# Substitutions in a minibinder against an EfeO-type cupredoxin-like protein

The target was an EfeO-type cupredoxin-like domain-containing protein from Gammaproteobacteria.

Target sequence: MLRTKVSSLSFALGLPLATCSFALWAEESYTIILKNHLFTPAQVEVPANRKVKLIIENQDPQVEEFDSFDLNREKVLFPNRKSVIYIGPLAPGEYSFFGEFSPNTAQGIVIVKDPNNAS

Starting binder sequence: QVEEDLRDLIEDTIEAIRDFFEYSPAAKRAVMAGNFEDEEVKEFRALLRYAIEKRLRRIAEKALAQ

In silico complex, binder last:
């Protein structure tokens, strides 16, 4: 719940303040491309202590699987499609991930920044 | 802890199946018709089995290492 008290303003005009329920619009998303068995970027910086949306587009012709022990998530990445993975809230730190079928090349890290640095 | 890990596995599995049917409406129609010999369905089933078994082993190893 990120709504401030909207007592007087919402009645004064009606809809304008209420429309910001799409403030989840500002939900941060980060795009990662899988191509030639490589994640690009290989390092993704995200803020701590909030939900983050990762969008992974598999541009290879083979199926792949995003796998992360640190995030405890697995996601099948179908060819030529975008896949959405929600992560967090996460404490500051580094959270590695890899491609299950190309683990020696398809590697990456989610870098979660200290709140003082991510503000 | 084991229970939380199993819940995550279930959620990921549900999402994988949903994504598969979006990726291949033909495979979805095959399953709805009871046709499990469709090649895409067989390939996805093998992938899903592999992923689940791997994750169950990881969960079991974590529980034994307590």

All structures and outcomes described here are a model's predictions, plausible but untested by experiment.

1. Changing binder Arg58 to Met, in helix 3, was predicted to be deleterious. The arginine had formed salt bridges with target Asp67 and Glu74 while resting against target Phe69. Methionine kept only the contact with the ring, which suggested that the charge mattered beside these carboxylates. The starting design remained the incumbent.

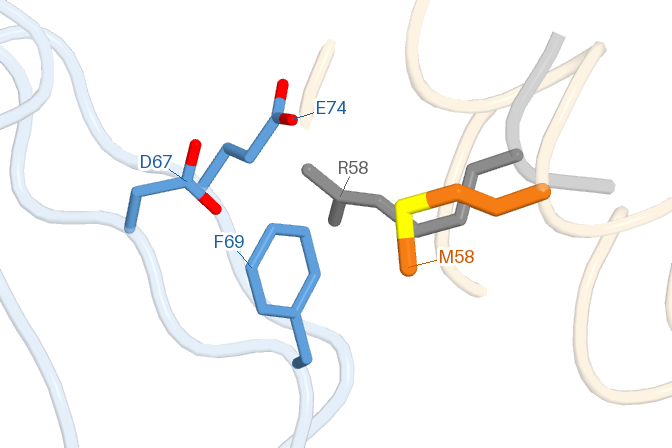
Binder Arg58 to Met, with the old side chain in gray, the new one in orange, and target Asp67, Phe69 and Glu74 in blue. Here and below, any dashes link polar atoms that lie close in one sampled model; the text follows the consensus of the predictions, so the two can differ.

2. Leu47 to Ile, also in the binder's helix 3, was predicted to be deleterious. Leucine had lain against target Val76 and Phe101, whereas isoleucine met target Val63 instead, and binder Lys54 lost its salt bridges to target Glu65 and Glu74. Branching closer to the backbone probably fitted this hydrophobic patch less well.

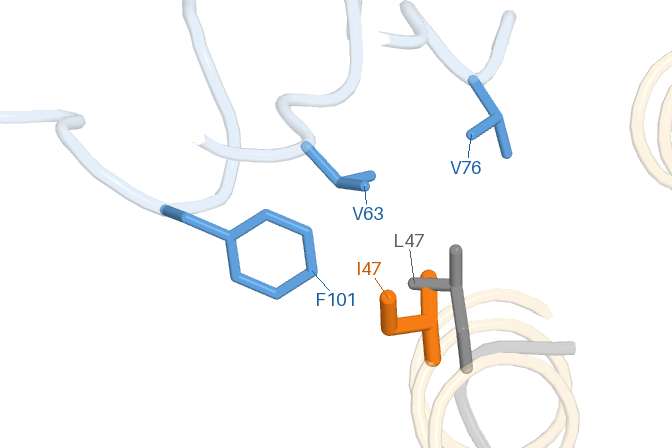
Binder Leu47 to Ile, shown with target Val63, Val76 and Phe101.

3. In helix 1 of the binder, Glu15 to Val was predicted to be strongly deleterious. The glutamate had paired with Arg73 and Lys75 on a target strand. The variant could not be placed on the target with confidence, so its contacts were unknown, but removing an acid from between those basic residues was a likely cause.

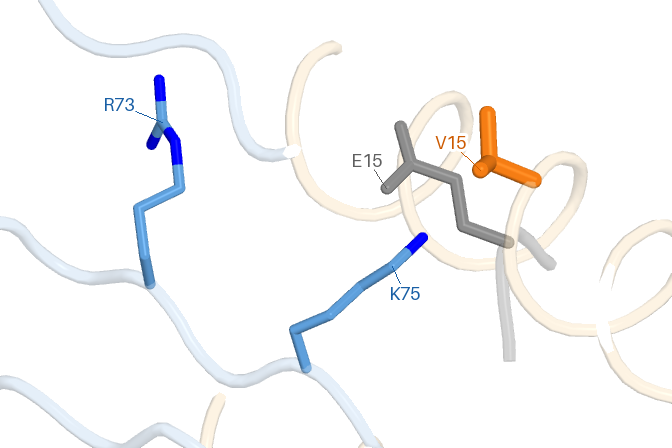
Binder Glu15 to Val, with target Arg73 and Lys75.

4. The prediction for binder Phe44 to Trp, in helix 3, was deleterious. Phenylalanine had packed against target Phe78, but tryptophan only grazed it, and binder Asp19 also lost contact with that ring. The larger indole apparently did not fit the cluster of side chains around this loop residue.

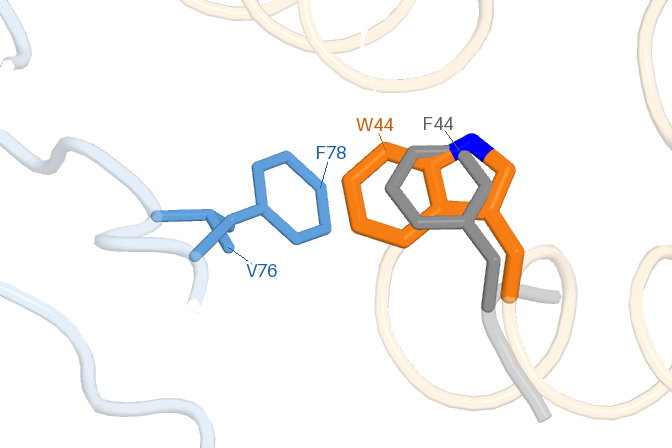
Binder Phe44 to Trp, alongside target Val76 and Phe78.

5. Arg55 to Leu, in binder helix 3, was predicted to be highly deleterious. Arginine had hydrogen-bonded to the backbone of target Asn72 and lain along target Glu74, forming a salt bridge with it. No reliable binding mode emerged for the variant, plausibly because leucine offered nothing to these polar groups.

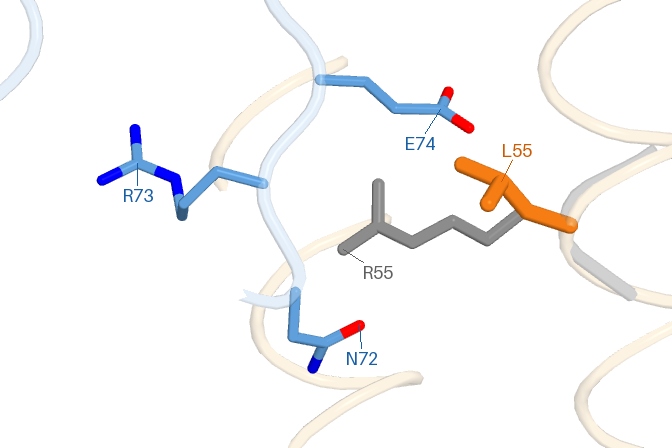
Binder Arg55 to Leu, superimposed on the earlier design's pose, with target Asn72, Arg73 and Glu74.

6. The substitution Asp8 to Asn, in binder helix 1, was predicted to be beneficial, and this variant became the incumbent. The side chain's hydrogen bond moved from target Asn72 to target Arg73. Meanwhile, the salt bridges from binder Glu15 to target Arg73 and from binder Arg55 to target Glu74 disappeared, so the contacts did not readily explain the gain.

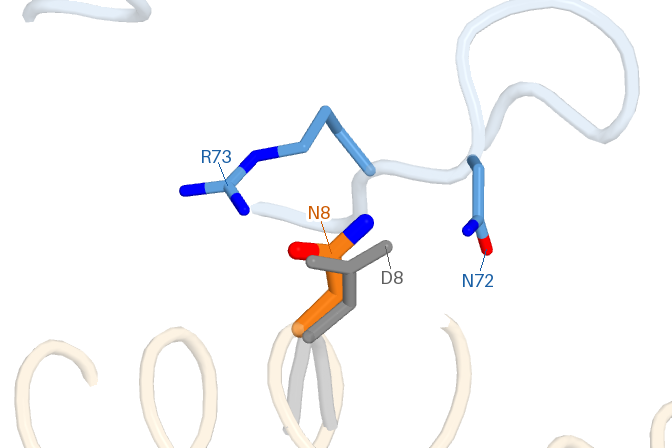
Binder Asp8 to Asn, with target Asn72 and Arg73.

7. Binder Tyr50 to Lys, in helix 3, was predicted to be neutral and was not kept. Tyrosine had hydrogen-bonded to target Glu100 and packed against it and target Phe101, while lysine found no lasting partner. Binder Arg55, however, gained contact with target Arg73 and recovered its salt bridge to target Glu74, which may have offset the loss.

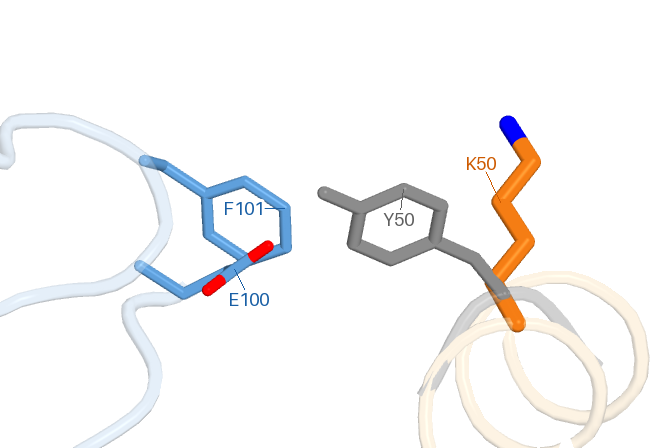
Binder Tyr50 to Lys, shown with target Glu100 and Phe101.

8. A neutral outcome was predicted for Arg18 to Val, in binder helix 1, and the incumbent stood. Arginine had sat near the like charge of target Lys75, and valine made no persistent contact with the target. Any repulsion that the substitution relieved was presumably small.

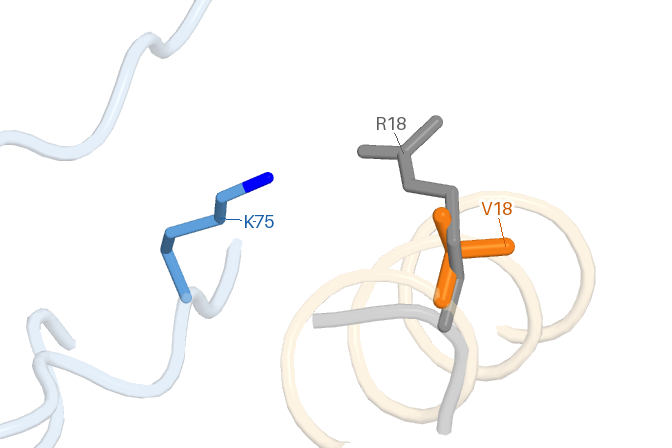
Binder Arg18 to Val, with target Lys75.

9. Ala51 to Arg, in binder helix 3, was predicted to be strongly deleterious. Alanine had only brushed target Glu65 and Glu74, whereas arginine packed against them and formed salt bridges with them. These apparently favorable contacts did not account for the result. One possibility was that a long cation crowded an acidic patch already served by binder Lys54 and Arg58.

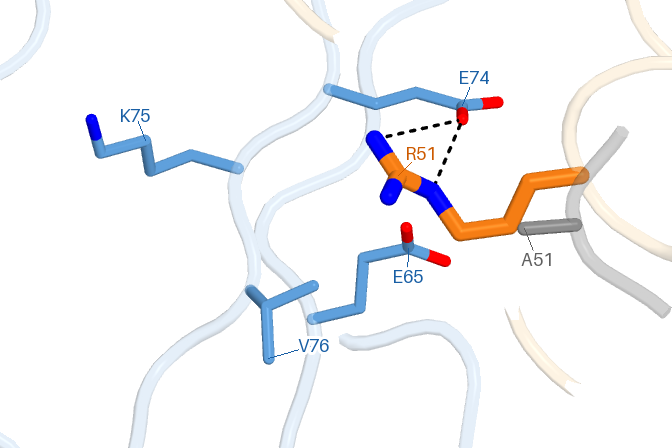
Binder Ala51 to Arg, among target Glu65, Glu74, Lys75 and Val76.

10. For binder Asp12 to Trp, in helix 1, the predicted effect was severely deleterious. Tryptophan kept the hydrogen bond to the backbone of target Glu74 and added packing against target Glu74 and Val76, but gave up the salt bridge to target Arg73. Binder Asp5 and Arg55 lost their hydrogen bonds to target Asn72, and target Glu74 exchanged its salt bridge with binder Lys54 for one with binder Arg55. The added bulk seemed a poor trade for the charge and the surrounding polar network.

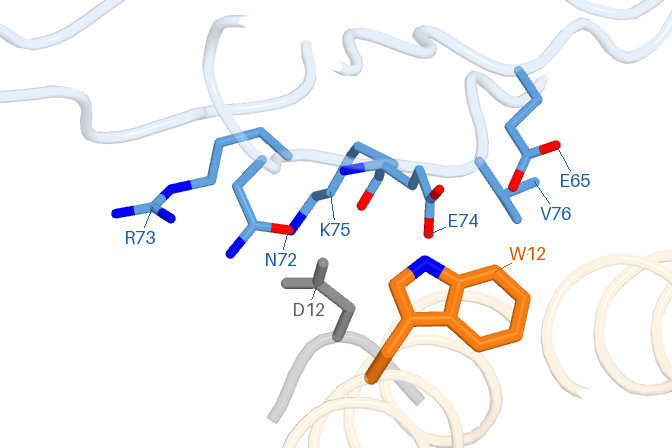
Binder Asp12 to Trp, with target Glu65, Asn72, Arg73, Glu74, Lys75 and Val76.

11. Arg58 to Lys, in the binder's helix 3, was predicted to be strongly deleterious. Like methionine earlier, lysine stayed against target Phe69 but made no salt bridge to target Asp67 or Glu74. Positive charge alone was therefore not enough, and the site probably called for the reach and broad hydrogen-bonding edge of a guanidinium group.

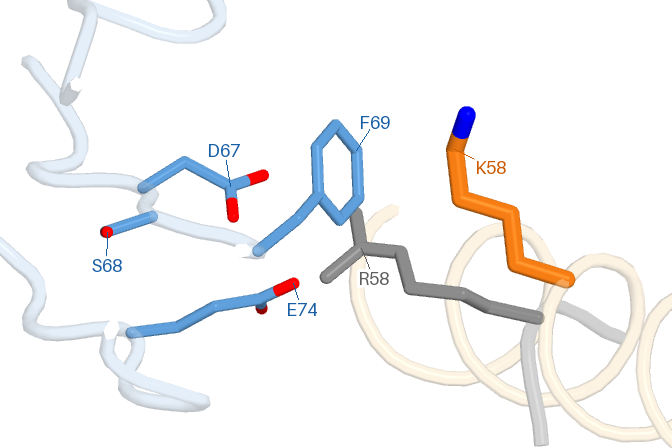
Binder Arg58 to Lys, with target Asp67, Ser68, Phe69 and Glu74.

12. The variant carrying Phe44 to Ser in binder helix 3 was predicted to be highly deleterious. With the ring that had met target Phe78 removed, the model gave no trustworthy arrangement of the complex. Taken with the tryptophan result, this suggested a need for a hydrophobic side chain of about phenylalanine's size.

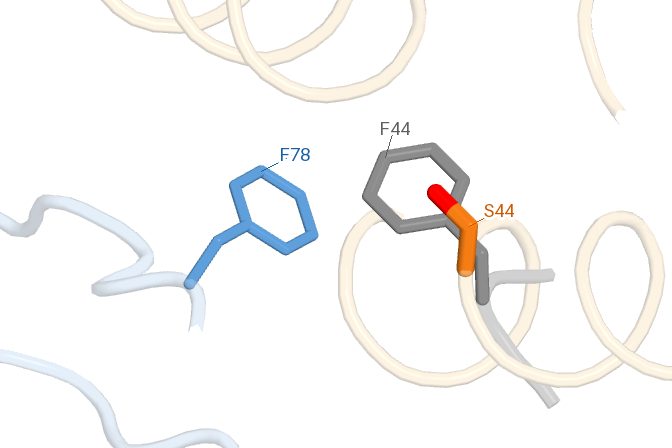
Binder Phe44 to Ser, shown with target Phe78.

13. Changing binder Arg55 to Lys, in helix 3, was predicted to be deleterious. In the incumbent, arginine hydrogen-bonded to the backbone of target Asn72 and leaned on target Glu74. Lysine still hydrogen-bonded to that asparagine but lost the packing. Since leucine had also fared badly, arginine's shape seemed to matter along with its polarity.

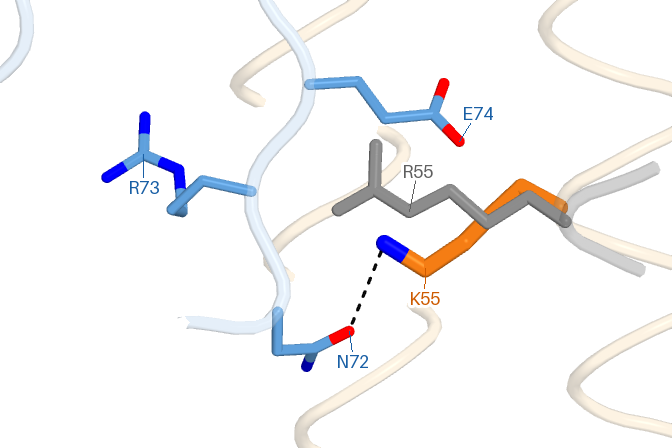
Binder Arg55 to Lys, with target Asn72, Arg73 and Glu74.

14. Ala51 to Val, in binder helix 3, was predicted to be beneficial, and it joined Asn8 in a new incumbent. Where alanine had scarcely reached target Glu65 and Glu74, valine packed against Glu65. The salt bridges from binder Glu15 to target Arg73 and from binder Arg55 to target Glu74 also returned. A compact side chain may have filled a gap too tight for arginine.

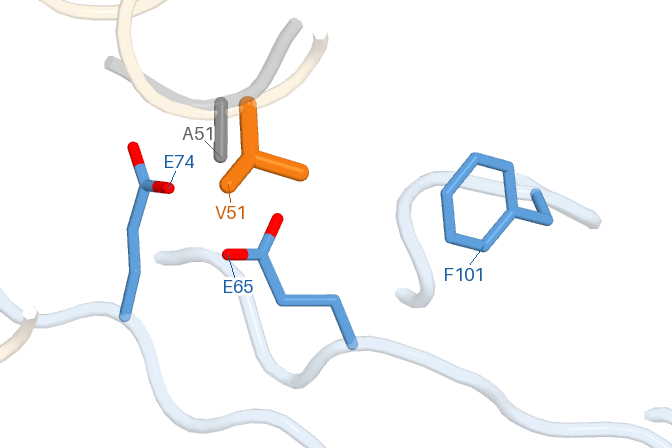
Binder Ala51 to Val, alongside target Glu65, Glu74 and Phe101.

15. The reversion Asn8 to Asp, in binder helix 1, was predicted to be deleterious, so asparagine stayed. In this incumbent it hydrogen-bonded to the backbone of target Asn72, and aspartate also bonded to that residue. The contacts said little about the difference, but the neutral amide had now been preferred with either alanine or valine at binder position 51.

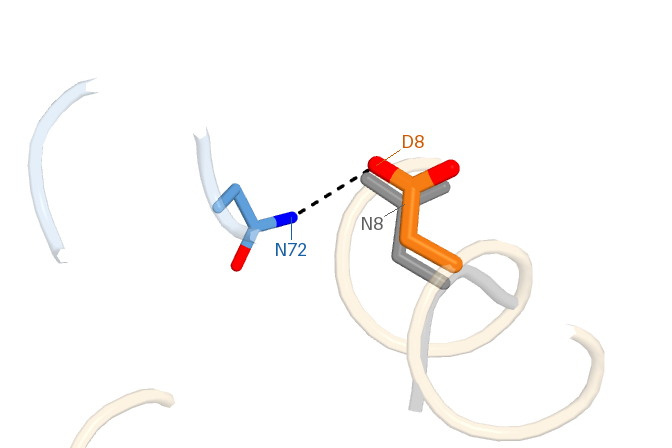
Binder Asn8 to Asp, with target Asn72.

16. In binder helix 1, Phe20 to Leu was predicted to be strongly deleterious. Leucine still touched target Phe78, but binder Phe44 no longer did. Binder Asn8 lost its hydrogen bond to target Asn72, and binder Glu15 its salt bridge to target Arg73. New contacts from binder Asp5 to target Asn72 and from binder Glu15 to target Lys75 evidently did not compensate. The phenylalanine may have braced the aromatic cluster and so helped to seat the whole helix.

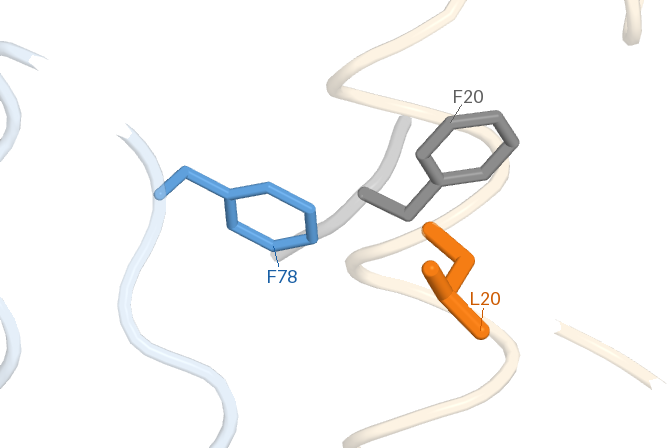
Binder Phe20 to Leu, shown with target Phe78.

17. Binder Ala16 to Leu, in helix 1, was predicted to be beneficial and was carried into the incumbent. Alanine had made only glancing contact with target Val76 and Phe78, whereas leucine packed against them, and binder Glu22 gained a salt bridge to target Arg81. Hydrogen bonds were lost from binder Asp5 and Asn8 to target Asn72, and from binder Asp12 to the backbone of target Glu74. Better coverage of the hydrophobic patch, with the new ion pair, probably outweighed those losses.

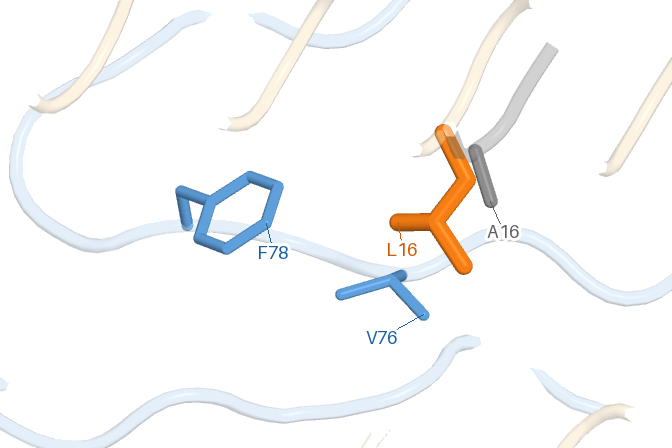
Binder Ala16 to Leu, with target Val76 and Phe78.

The best design overall combined Asp8 to Asn, Ala51 to Val and Ala16 to Leu. It was predicted to be far better than the starting design, and its interface was modelled with confidence.

Final binder sequence: QVEEDLRNLIEDTIELIRDFFEYSPAAKRAVMAGNFEDEEVKEFRALLRYVIEKRLRRIAEKALAQ

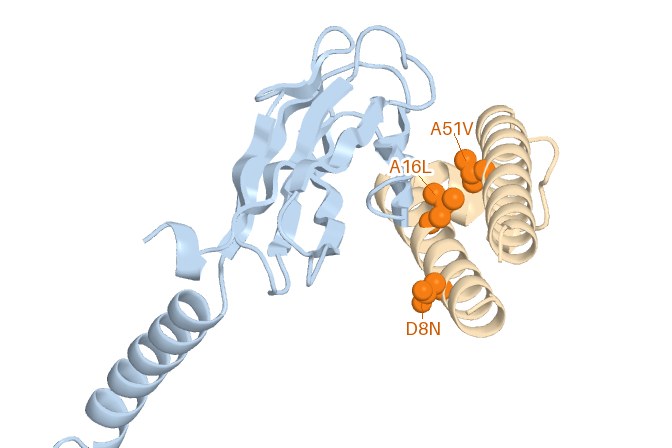
The whole final complex, with the target in pale blue, the binder in pale orange, and the substituted binder side chains Asn8, Leu16 and Val51 as orange spheres.

The predictions favored a binder that surrounded target Phe78 with well-fitted hydrophobic side chains: Leu16, Phe20 and Phe44, accompanied by Tyr23, which was never varied. Binder Leu47 was preferred to isoleucine beside target Phe101. At binder positions 16 and 51, where alanine had hardly reached the target, moderately larger aliphatic residues helped. Binder Tyr50 contacted the target but could be exchanged for lysine with little net effect.

They also favored complementary charges. The target's acidic patch of Glu65, Asp67, Glu74 and Glu100 was met by binder Lys54, Arg55 and Arg58, with arginine specifically preferred at 55 and 58. Target Lys75 and Arg81 were met by binder Glu15, Asp19 and Glu22, of which only Glu15 was varied, while binder position 8 did better as a neutral amide. The changes to avoid, on these predictions, were removing the acid at binder position 15, placing tryptophan at 12 or arginine at 51, resizing the phenylalanines at 20 and 44, and treating lysine as a substitute for the arginines at 55 and 58.